# Mutational analysis of a minibinder against dihydrofolate reductase

A helical methionine flanked by lysines marked the binding site on dihydrofolate reductase from the Terrabacteria group, placing a nonpolar side chain amid positive charges. A 65-residue minibinder against this site was varied one mutation at a time, and each variant was compared with the current lead. All structures were predicted, and all changes in binding were computed from them rather than measured.

Target sequence: MVNLIVAIGKNNVIGKGNKLPWHYKEDMKYFKKTTTNQTVIMGEETFKSILSYIDKPLPNRTSVIATLSDYTYPGVETTNDIIKYLKNYPKDKEIFIIGGKIIYDLTLDIADRLYITHIDKEYEGDVFFKTINYEKYNKIMENIIGELNFSIYERR

Starting binder sequence: MTIFEQVLAIFRRHASPADQARYLRAFRRGYEAGTDGAEDTLNAAYLEFPITDDEFDELLDLGNQ

A model of the two together, with the target as the first chain:
Amino acid sequence: MVNLIVAIGKNNVIGKGNKLPWHYKEDMKYFKKTTTNQTVIMGEETFKSILSYIDKPLPNRTSVIATLSDYTYPGVETTNDIIKYLKNYPKDKEIFIIGGKIIYDLTLDIADRLYITHIDKEYEGDVFFKTINYEKYNKIMENIIGELNFSIYERR
Amino acid sequence: MTIFEQVLAIFRRHASPADQARYLRAFRRGYEAGTDGAEDTLNAAYLEFPITDDEFDELLDLGNQ
């Protein structure tokens, strides 16, 4: 099961520089709860951003780095072909795509489920999520907390 | 108790003395400057340590005082 998780502002914004444009505690809690004890796959830039905040990979996850460079981190798996990696991933195991933009753009069309936090507010930013063709998905869960709509979409 | 002492009390439950000092310095710097740095620090601590959801709520409330 290939999962993609992302929070998206009303104007499709997902980032401003190397940071989120917002601070929503319920989205932080949702991310931690959803990805704890899971395998997470991310681009090199996203991995380095996590290191810049906490000096280590996310605790209690199995991290995989998608990169075309020779970058490595001790004890962390890398792949230079994220599409092949995800298509060969065991169907009875979970993996979560956690970004960034290049990785999201490459993987949106092969993700089996989309965990999307829709934020009903516009934010200034310079990183945007690609337009989603929702006709390809069934919404299988929705939970609204304030201006946050936690939706799960499953590929038809 | 000061805001900083209350924040430290939560960090102390989960983090080494070195990490307590590192995160408290970062929190203090952001808080006293009135910048996003305080909340960024609390978010980073929440991700790094086994801070509970209730403790995270408490930290964010303290940071907004």

In the starting model, binder helix 3 lay across target Met28, Lys29 and Lys32 and also reached target His23 and the segment from Tyr53 to Lys56. The binder's following loop hydrogen-bonded to target Lys32, and helix 4 faced target Lys25, Met28 and Lys29.

## The target helix around Met28 and Lys32

Mutating binder Tyr46 to Gln was predicted to be strongly deleterious. The tyrosine, in helix 3, had rested against target Met28, Lys29 and Lys32, with a backbone hydrogen bond to Lys32. The variant could not be placed reliably on the target. A polar amide was probably a poor substitute for a ring covering methionine and the hydrocarbon stems of lysines.

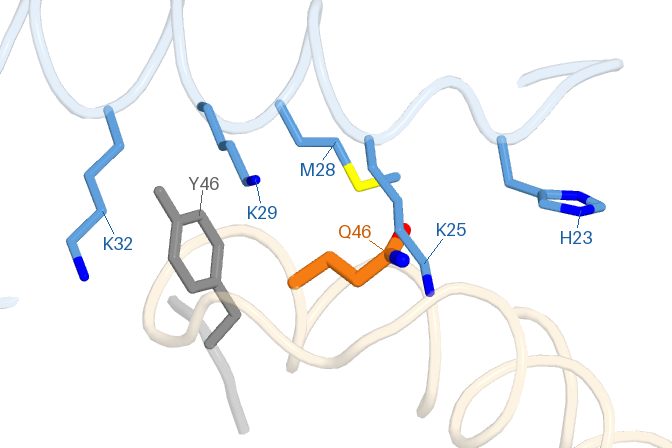
Binder Tyr46 to Gln, with the old side chain in gray, the new one in orange, and target His23, Lys25, Met28, Lys29 and Lys32 in blue. Only one of the repeated predictions is pictured each time, with dashes for its possible hydrogen bonds; the discussion ignores those that don't recur across predictions.

With binder Tyr46 changed to Trp, predicted affinity decreased sharply. No dependable model of the complex emerged, so the new contacts were unknown. Aromatic character alone appeared insufficient, perhaps because the fused rings were too bulky for the space beside target Met28.

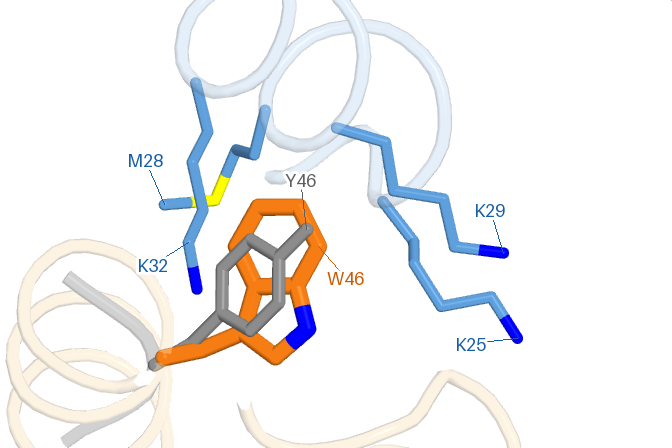
Binder Tyr46 to Trp beside target Lys25, Met28, Lys29 and Lys32.

The variant carrying Asp53 to Leu, in binder helix 4, scored far below the current lead. Aspartate had lain against target Lys29, whereas the leucine variant had no well-defined binding mode. Although Asp53 formed no salt bridge in the model, its negative charge may have suited this lysine-rich surface.

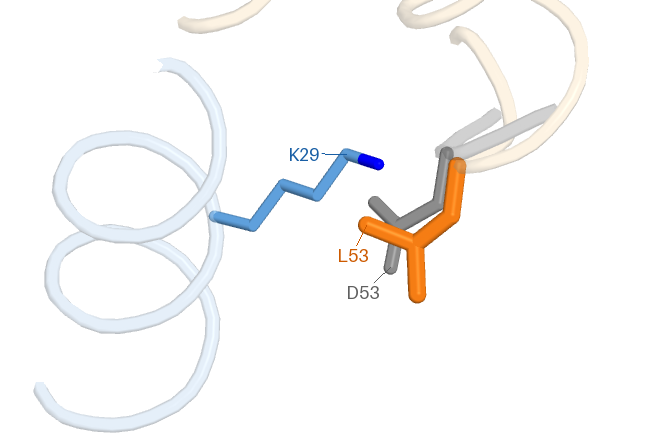
Binder Asp53 to Leu next to target Lys29.

Phe49 to Asp, in the binder loop after helix 3, was predicted to weaken binding greatly. Phe49 had engaged the target only through a backbone hydrogen bond to Lys32, and the variant's placement was uncertain. That contact did not explain a need for phenylalanine, but the ring might have supported the loop from within the binder.

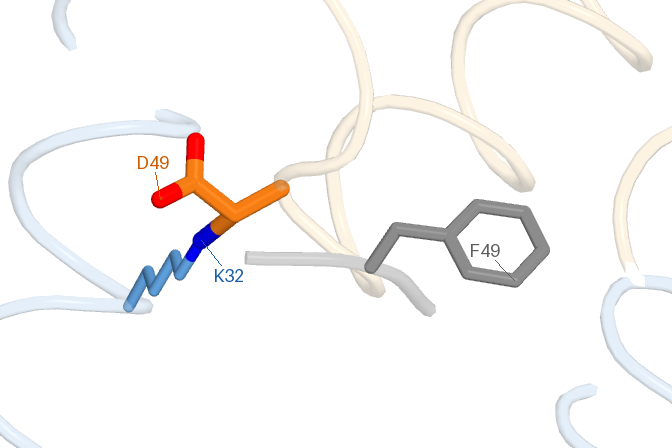
Binder Phe49 to Asp near target Lys32.

Changing binder Phe49 to Tyr was predicted to be deleterious, though less so than aspartate. The complex was too uncertain to show whether the backbone bond to target Lys32 survived. Keeping the ring may have preserved some support for the loop, with the added hydroxyl still unwelcome.

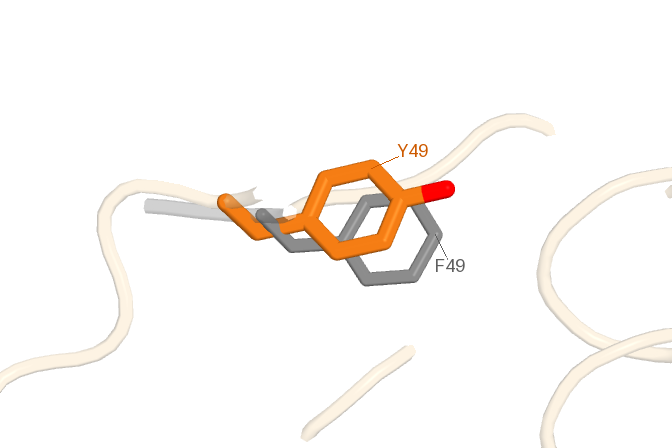
Binder Phe49 to Tyr, with no target residue near enough to be drawn.

Binder Tyr46 to His was predicted to be highly damaging. The contacts with target Met28, Lys29 and Lys32 gave way to an unresolved arrangement, suggesting that a smaller, more polar ring covered this patch poorly. The starting design remained the current lead.

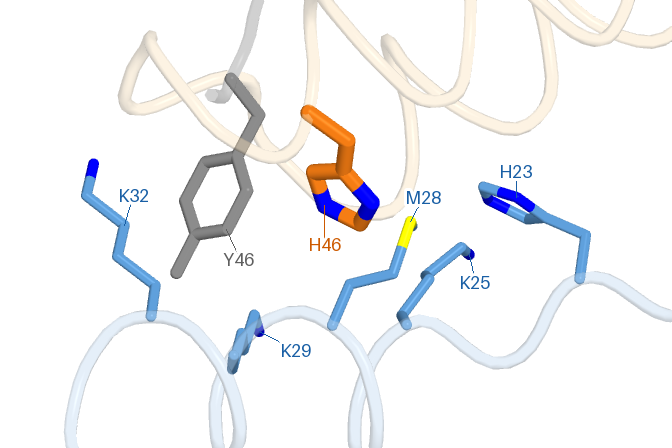
Binder Tyr46 to His among target His23, Lys25, Met28, Lys29 and Lys32.

Mutation of binder Tyr46 to Phe increased predicted affinity, and this variant became the current lead. Phenylalanine kept the contacts with target Met28, Lys29 and Lys32, including the backbone hydrogen bond. Because only the hydroxyl had been removed, the patch seemed to prefer a six-membered ring without a polar group that would be costly to shield from water.

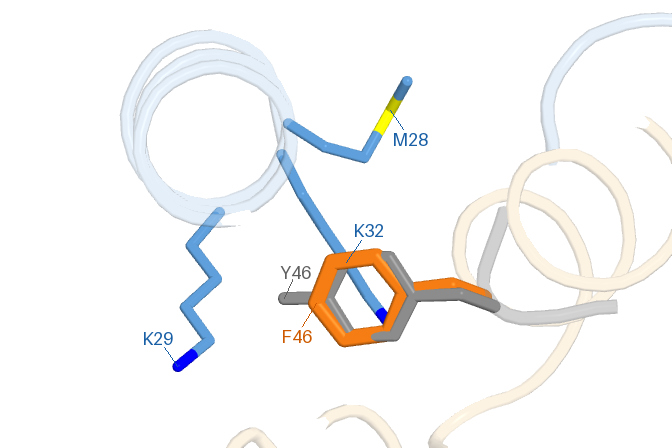
Binder Tyr46 to Phe against target Met28, Lys29 and Lys32.

## Along binder helix 3

The variant with binder Asp40 changed to Gln scored below the Phe46 lead. Glutamine still touched target Tyr53 but lost the salt bridge to Lys19. Elsewhere, binder Tyr23 met target Ile54, and binder Asp36 and Glu39 gained hydrogen bonds to target Tyr53 and His23, respectively. Binder Asp36, Ala44 and Leu47 lost their respective packing against target His23, Tyr53 and Leu58. The missing charge pair was a plausible cause, although these shifts may have contributed.

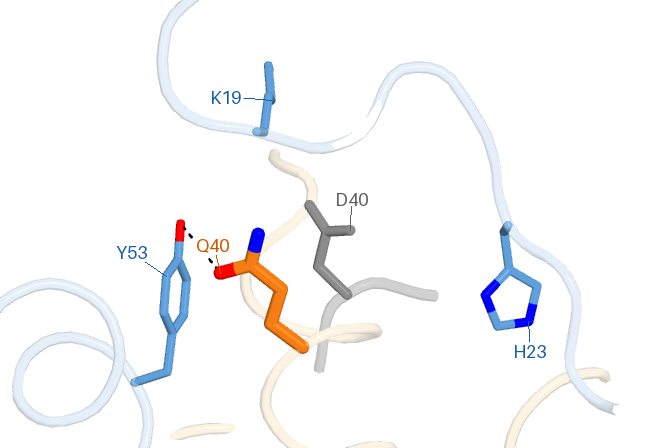
Binder Asp40 to Gln with target Lys19, His23 and Tyr53.

Predicted affinity decreased steeply when binder Phe46 was mutated to Leu. The ring had covered target Met28, Lys29 and Lys32, but no trustworthy complex was obtained with leucine. Hydrophobicity alone therefore seemed inadequate, as a branched side chain lacks the broad, flat face of phenylalanine.

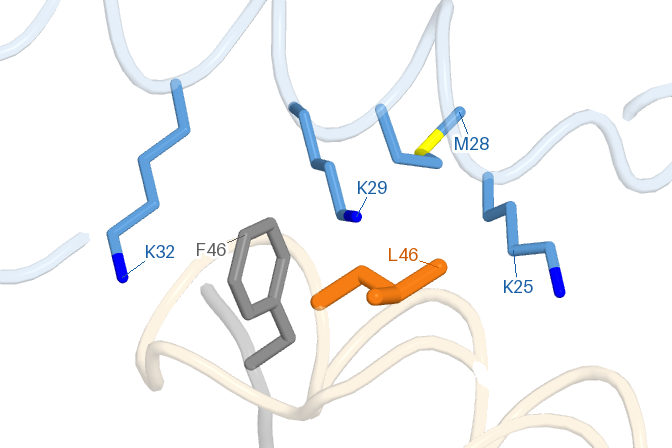
Binder Phe46 to Leu beside target Lys25, Met28, Lys29 and Lys32.

Binder Asp36 to Tyr was predicted to weaken binding severely. Both residues leaned on target His23, and binder Leu47 gained a contact with target Lys32, so the contacts did not account for the result. Loss of an acid near the start of helix 3, where negative charge often stabilizes a helix, was one possibility.

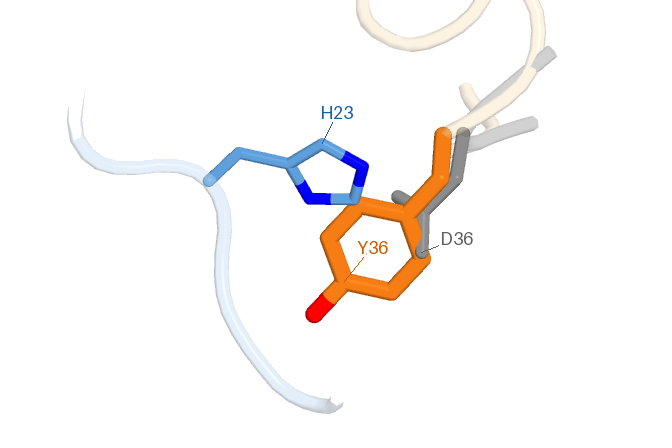
Binder Asp36 to Tyr next to target His23.

Mutating binder Leu47 to Glu was predicted to be very damaging. In the current lead, leucine sat against target Met28, Phe31 and Leu58, while the glutamate variant could not be positioned with confidence. Burying a carboxylate among these nonpolar side chains would probably have cost hydration with little in return.

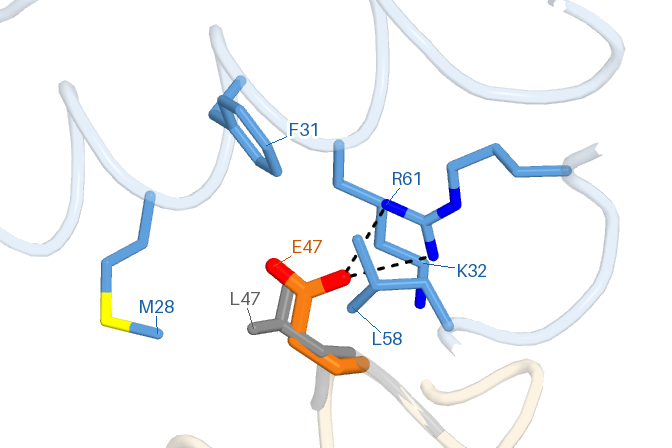
Binder Leu47 to Glu among target Met28, Phe31, Lys32, Leu58 and Arg61.

## The charged flanks near target Lys25 and Lys56

Asp57 to Glu, in binder helix 4, decreased predicted affinity. Glutamate retained the salt bridges to target Lys25 and Lys29 and added packing against Lys29, but it also approached the negatively charged target Glu26. Binder Glu48 meanwhile lost contact with target Pro59. The longer side chain may have introduced repulsion without improving the existing charge pairs.

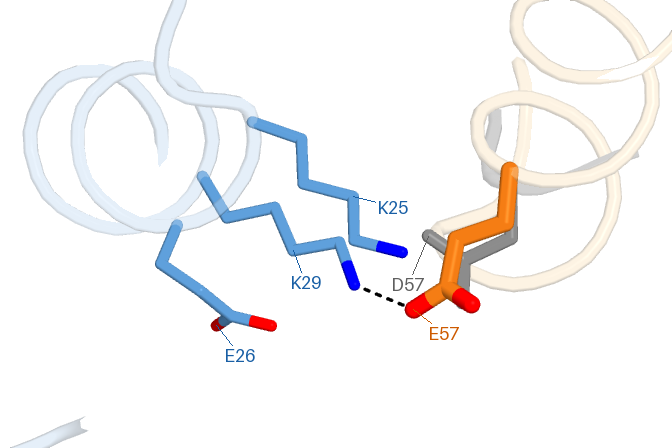
Binder Asp57 to Glu with target Lys25, Glu26 and Lys29.

Glu48 to Gln, at the end of binder helix 3, was predicted to be neutral and was not retained. Glutamine stayed against target Ile54 and Lys56 but gave up the Lys56 salt bridge and the contact with Pro59. That salt bridge apparently contributed little overall, as is common for charge pairs exposed to water.

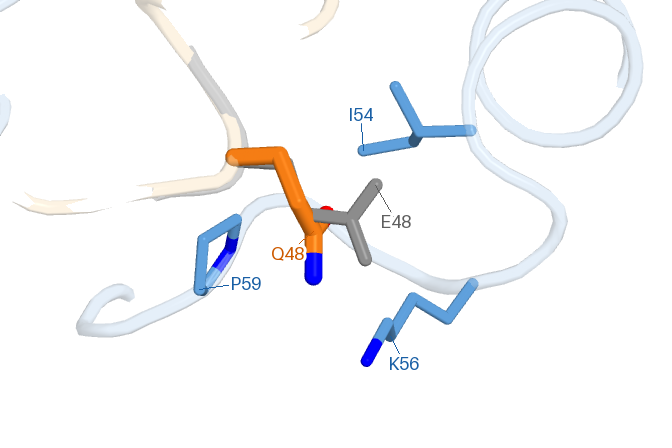
Binder Glu48 to Gln near target Ile54, Lys56 and Pro59.

Binder Glu48 to Arg was predicted to strengthen binding greatly, and it joined Phe46 in the current lead. Arginine lay against target Ile54 and Lys56, no longer touched Pro59, and replaced the Lys56 salt bridge with a close approach of like charges. Binder Asp40 gained a backbone hydrogen bond to target Tyr53, and binder Leu47 exchanged target Phe31 and Leu58 for Tyr53. Binder Asp36 lost contact with target His23.

These contacts did not readily explain the gain. Since removing the negative charge with glutamine had been neutral, the benefit probably came from arginine's own reach or charge, perhaps acting on the neighboring target Asp55.

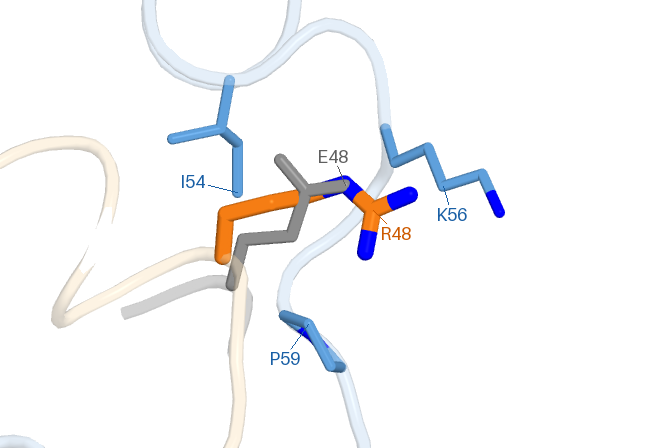
Binder Glu48 to Arg near target Ile54, Lys56 and Pro59.

Leu60 to Val, in binder helix 4, was predicted to be beneficial and was carried forward with Phe46 and Arg48. Like leucine, valine touched target Lys25. Binder Asp57 now packed against that lysine too, while binder Asp36 regained target His23 and formed a salt bridge with Lys19. The shorter side chain may have let the binder settle more closely.

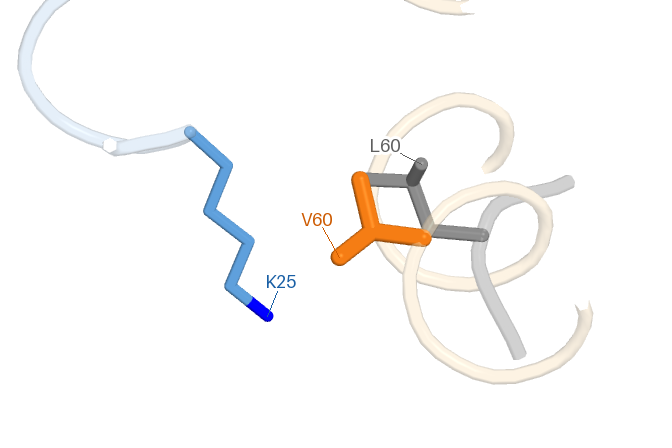
Binder Leu60 to Val next to target Lys25.

## Helix 3 against target Met28, His23 and Tyr53

The variant with binder Phe46 changed to His scored far below the current lead. Histidine reproduced the contacts with target Met28, Lys29 and Lys32, along with the backbone hydrogen bond, so no lost contact explained the drop. As with the earlier histidine variant, the likely difficulty was a smaller, polar ring on a nonpolar patch.

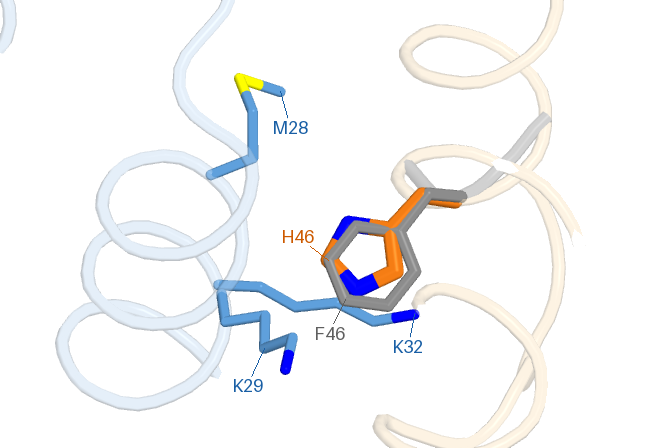
Binder Phe46 to His against target Met28, Lys29 and Lys32.

Mutating binder Glu39 to Met left predicted affinity essentially unchanged, and glutamate was kept. Either side chain rested on target His23, suggesting that this contact did not require a charge. The salt bridge between binder Asp36 and target Lys19 disappeared without evident cost.

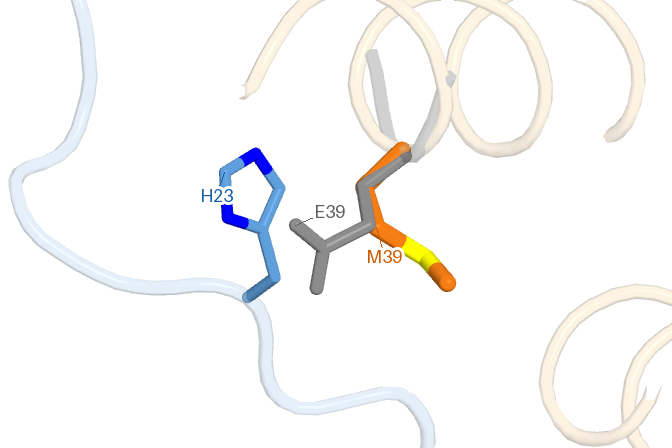
Binder Glu39 to Met beside target His23.

Binder Glu39 to Ile was predicted to be tolerated, with no advantage over the current lead. Isoleucine maintained the contact with target His23, whose hydrogen bonding passed from binder Asp40 to binder Asp36 and Asn43. The histidine seemed able to accept several roughly equivalent arrangements.

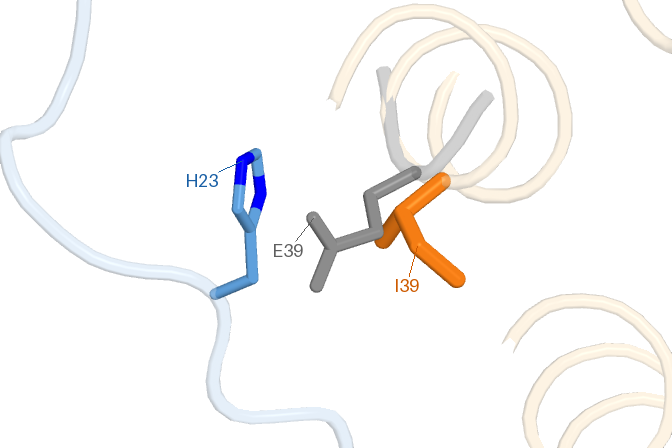
Binder Glu39 to Ile beside target His23.

The variant carrying binder Ala44 to Tyr scored about level with the current lead and was not adopted. Both residues touched target Tyr53, and the much larger ring found no new partner. The position appeared to offer room without rewarding the added bulk.

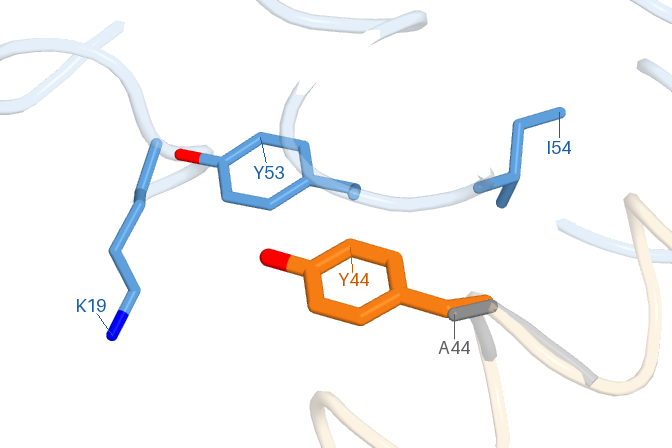
Binder Ala44 to Tyr with target Lys19, Tyr53 and Ile54.

## The interface as a whole

The best design combined Tyr46 to Phe, Glu48 to Arg and Leu60 to Val, and it scored far above the starting design.

Final binder sequence: MTIFEQVLAIFRRHASPADQARYLRAFRRGYEAGTDGAEDTLNAAFLRFPITDDEFDELVDLGNQ

Its interface was predicted with confidence. In this model, binder Arg48 formed a salt bridge with target Asp55 and a hydrogen bond to the backbone of Ile54, which may have outweighed its proximity to Lys56. Binder Leu47 again contacted target Met28, Phe31 and Leu58.

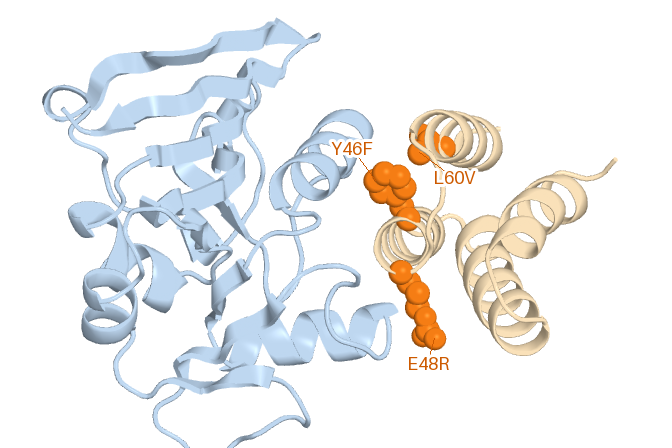
The whole final complex, with the target in pale blue, the binder in pale orange, and the mutated binder side chains Phe46, Arg48 and Val60 as orange spheres.

The predictions favored a closely fitted nonpolar center around target Met28, with phenylalanine at binder position 46 and leucine at 47. Binder Asn43 and Phe56 also covered that methionine but were not varied. Phenylalanine was preferred at position 49, in the binder loop whose backbone engaged target Lys32.

Around this center, they favored arginine at binder position 48 near target Ile54 and Asp55, and a compact valine at 60 against target Lys25. Aspartate was preferred at binder positions 36 and 40, facing target Lys19 and His23, and at 53 and 57, facing the Lys25 and Lys29 surface. Binder positions 39 and 44 tolerated the mutations tested without benefiting from them. The predictions argued against polar, oversized or nonaromatic replacements for Phe46, an acid at 47 or 49, a hydroxyl on the ring at 49, uncharged replacements at 36, 40 or 53, and a longer acid at 57 that approached target Glu26.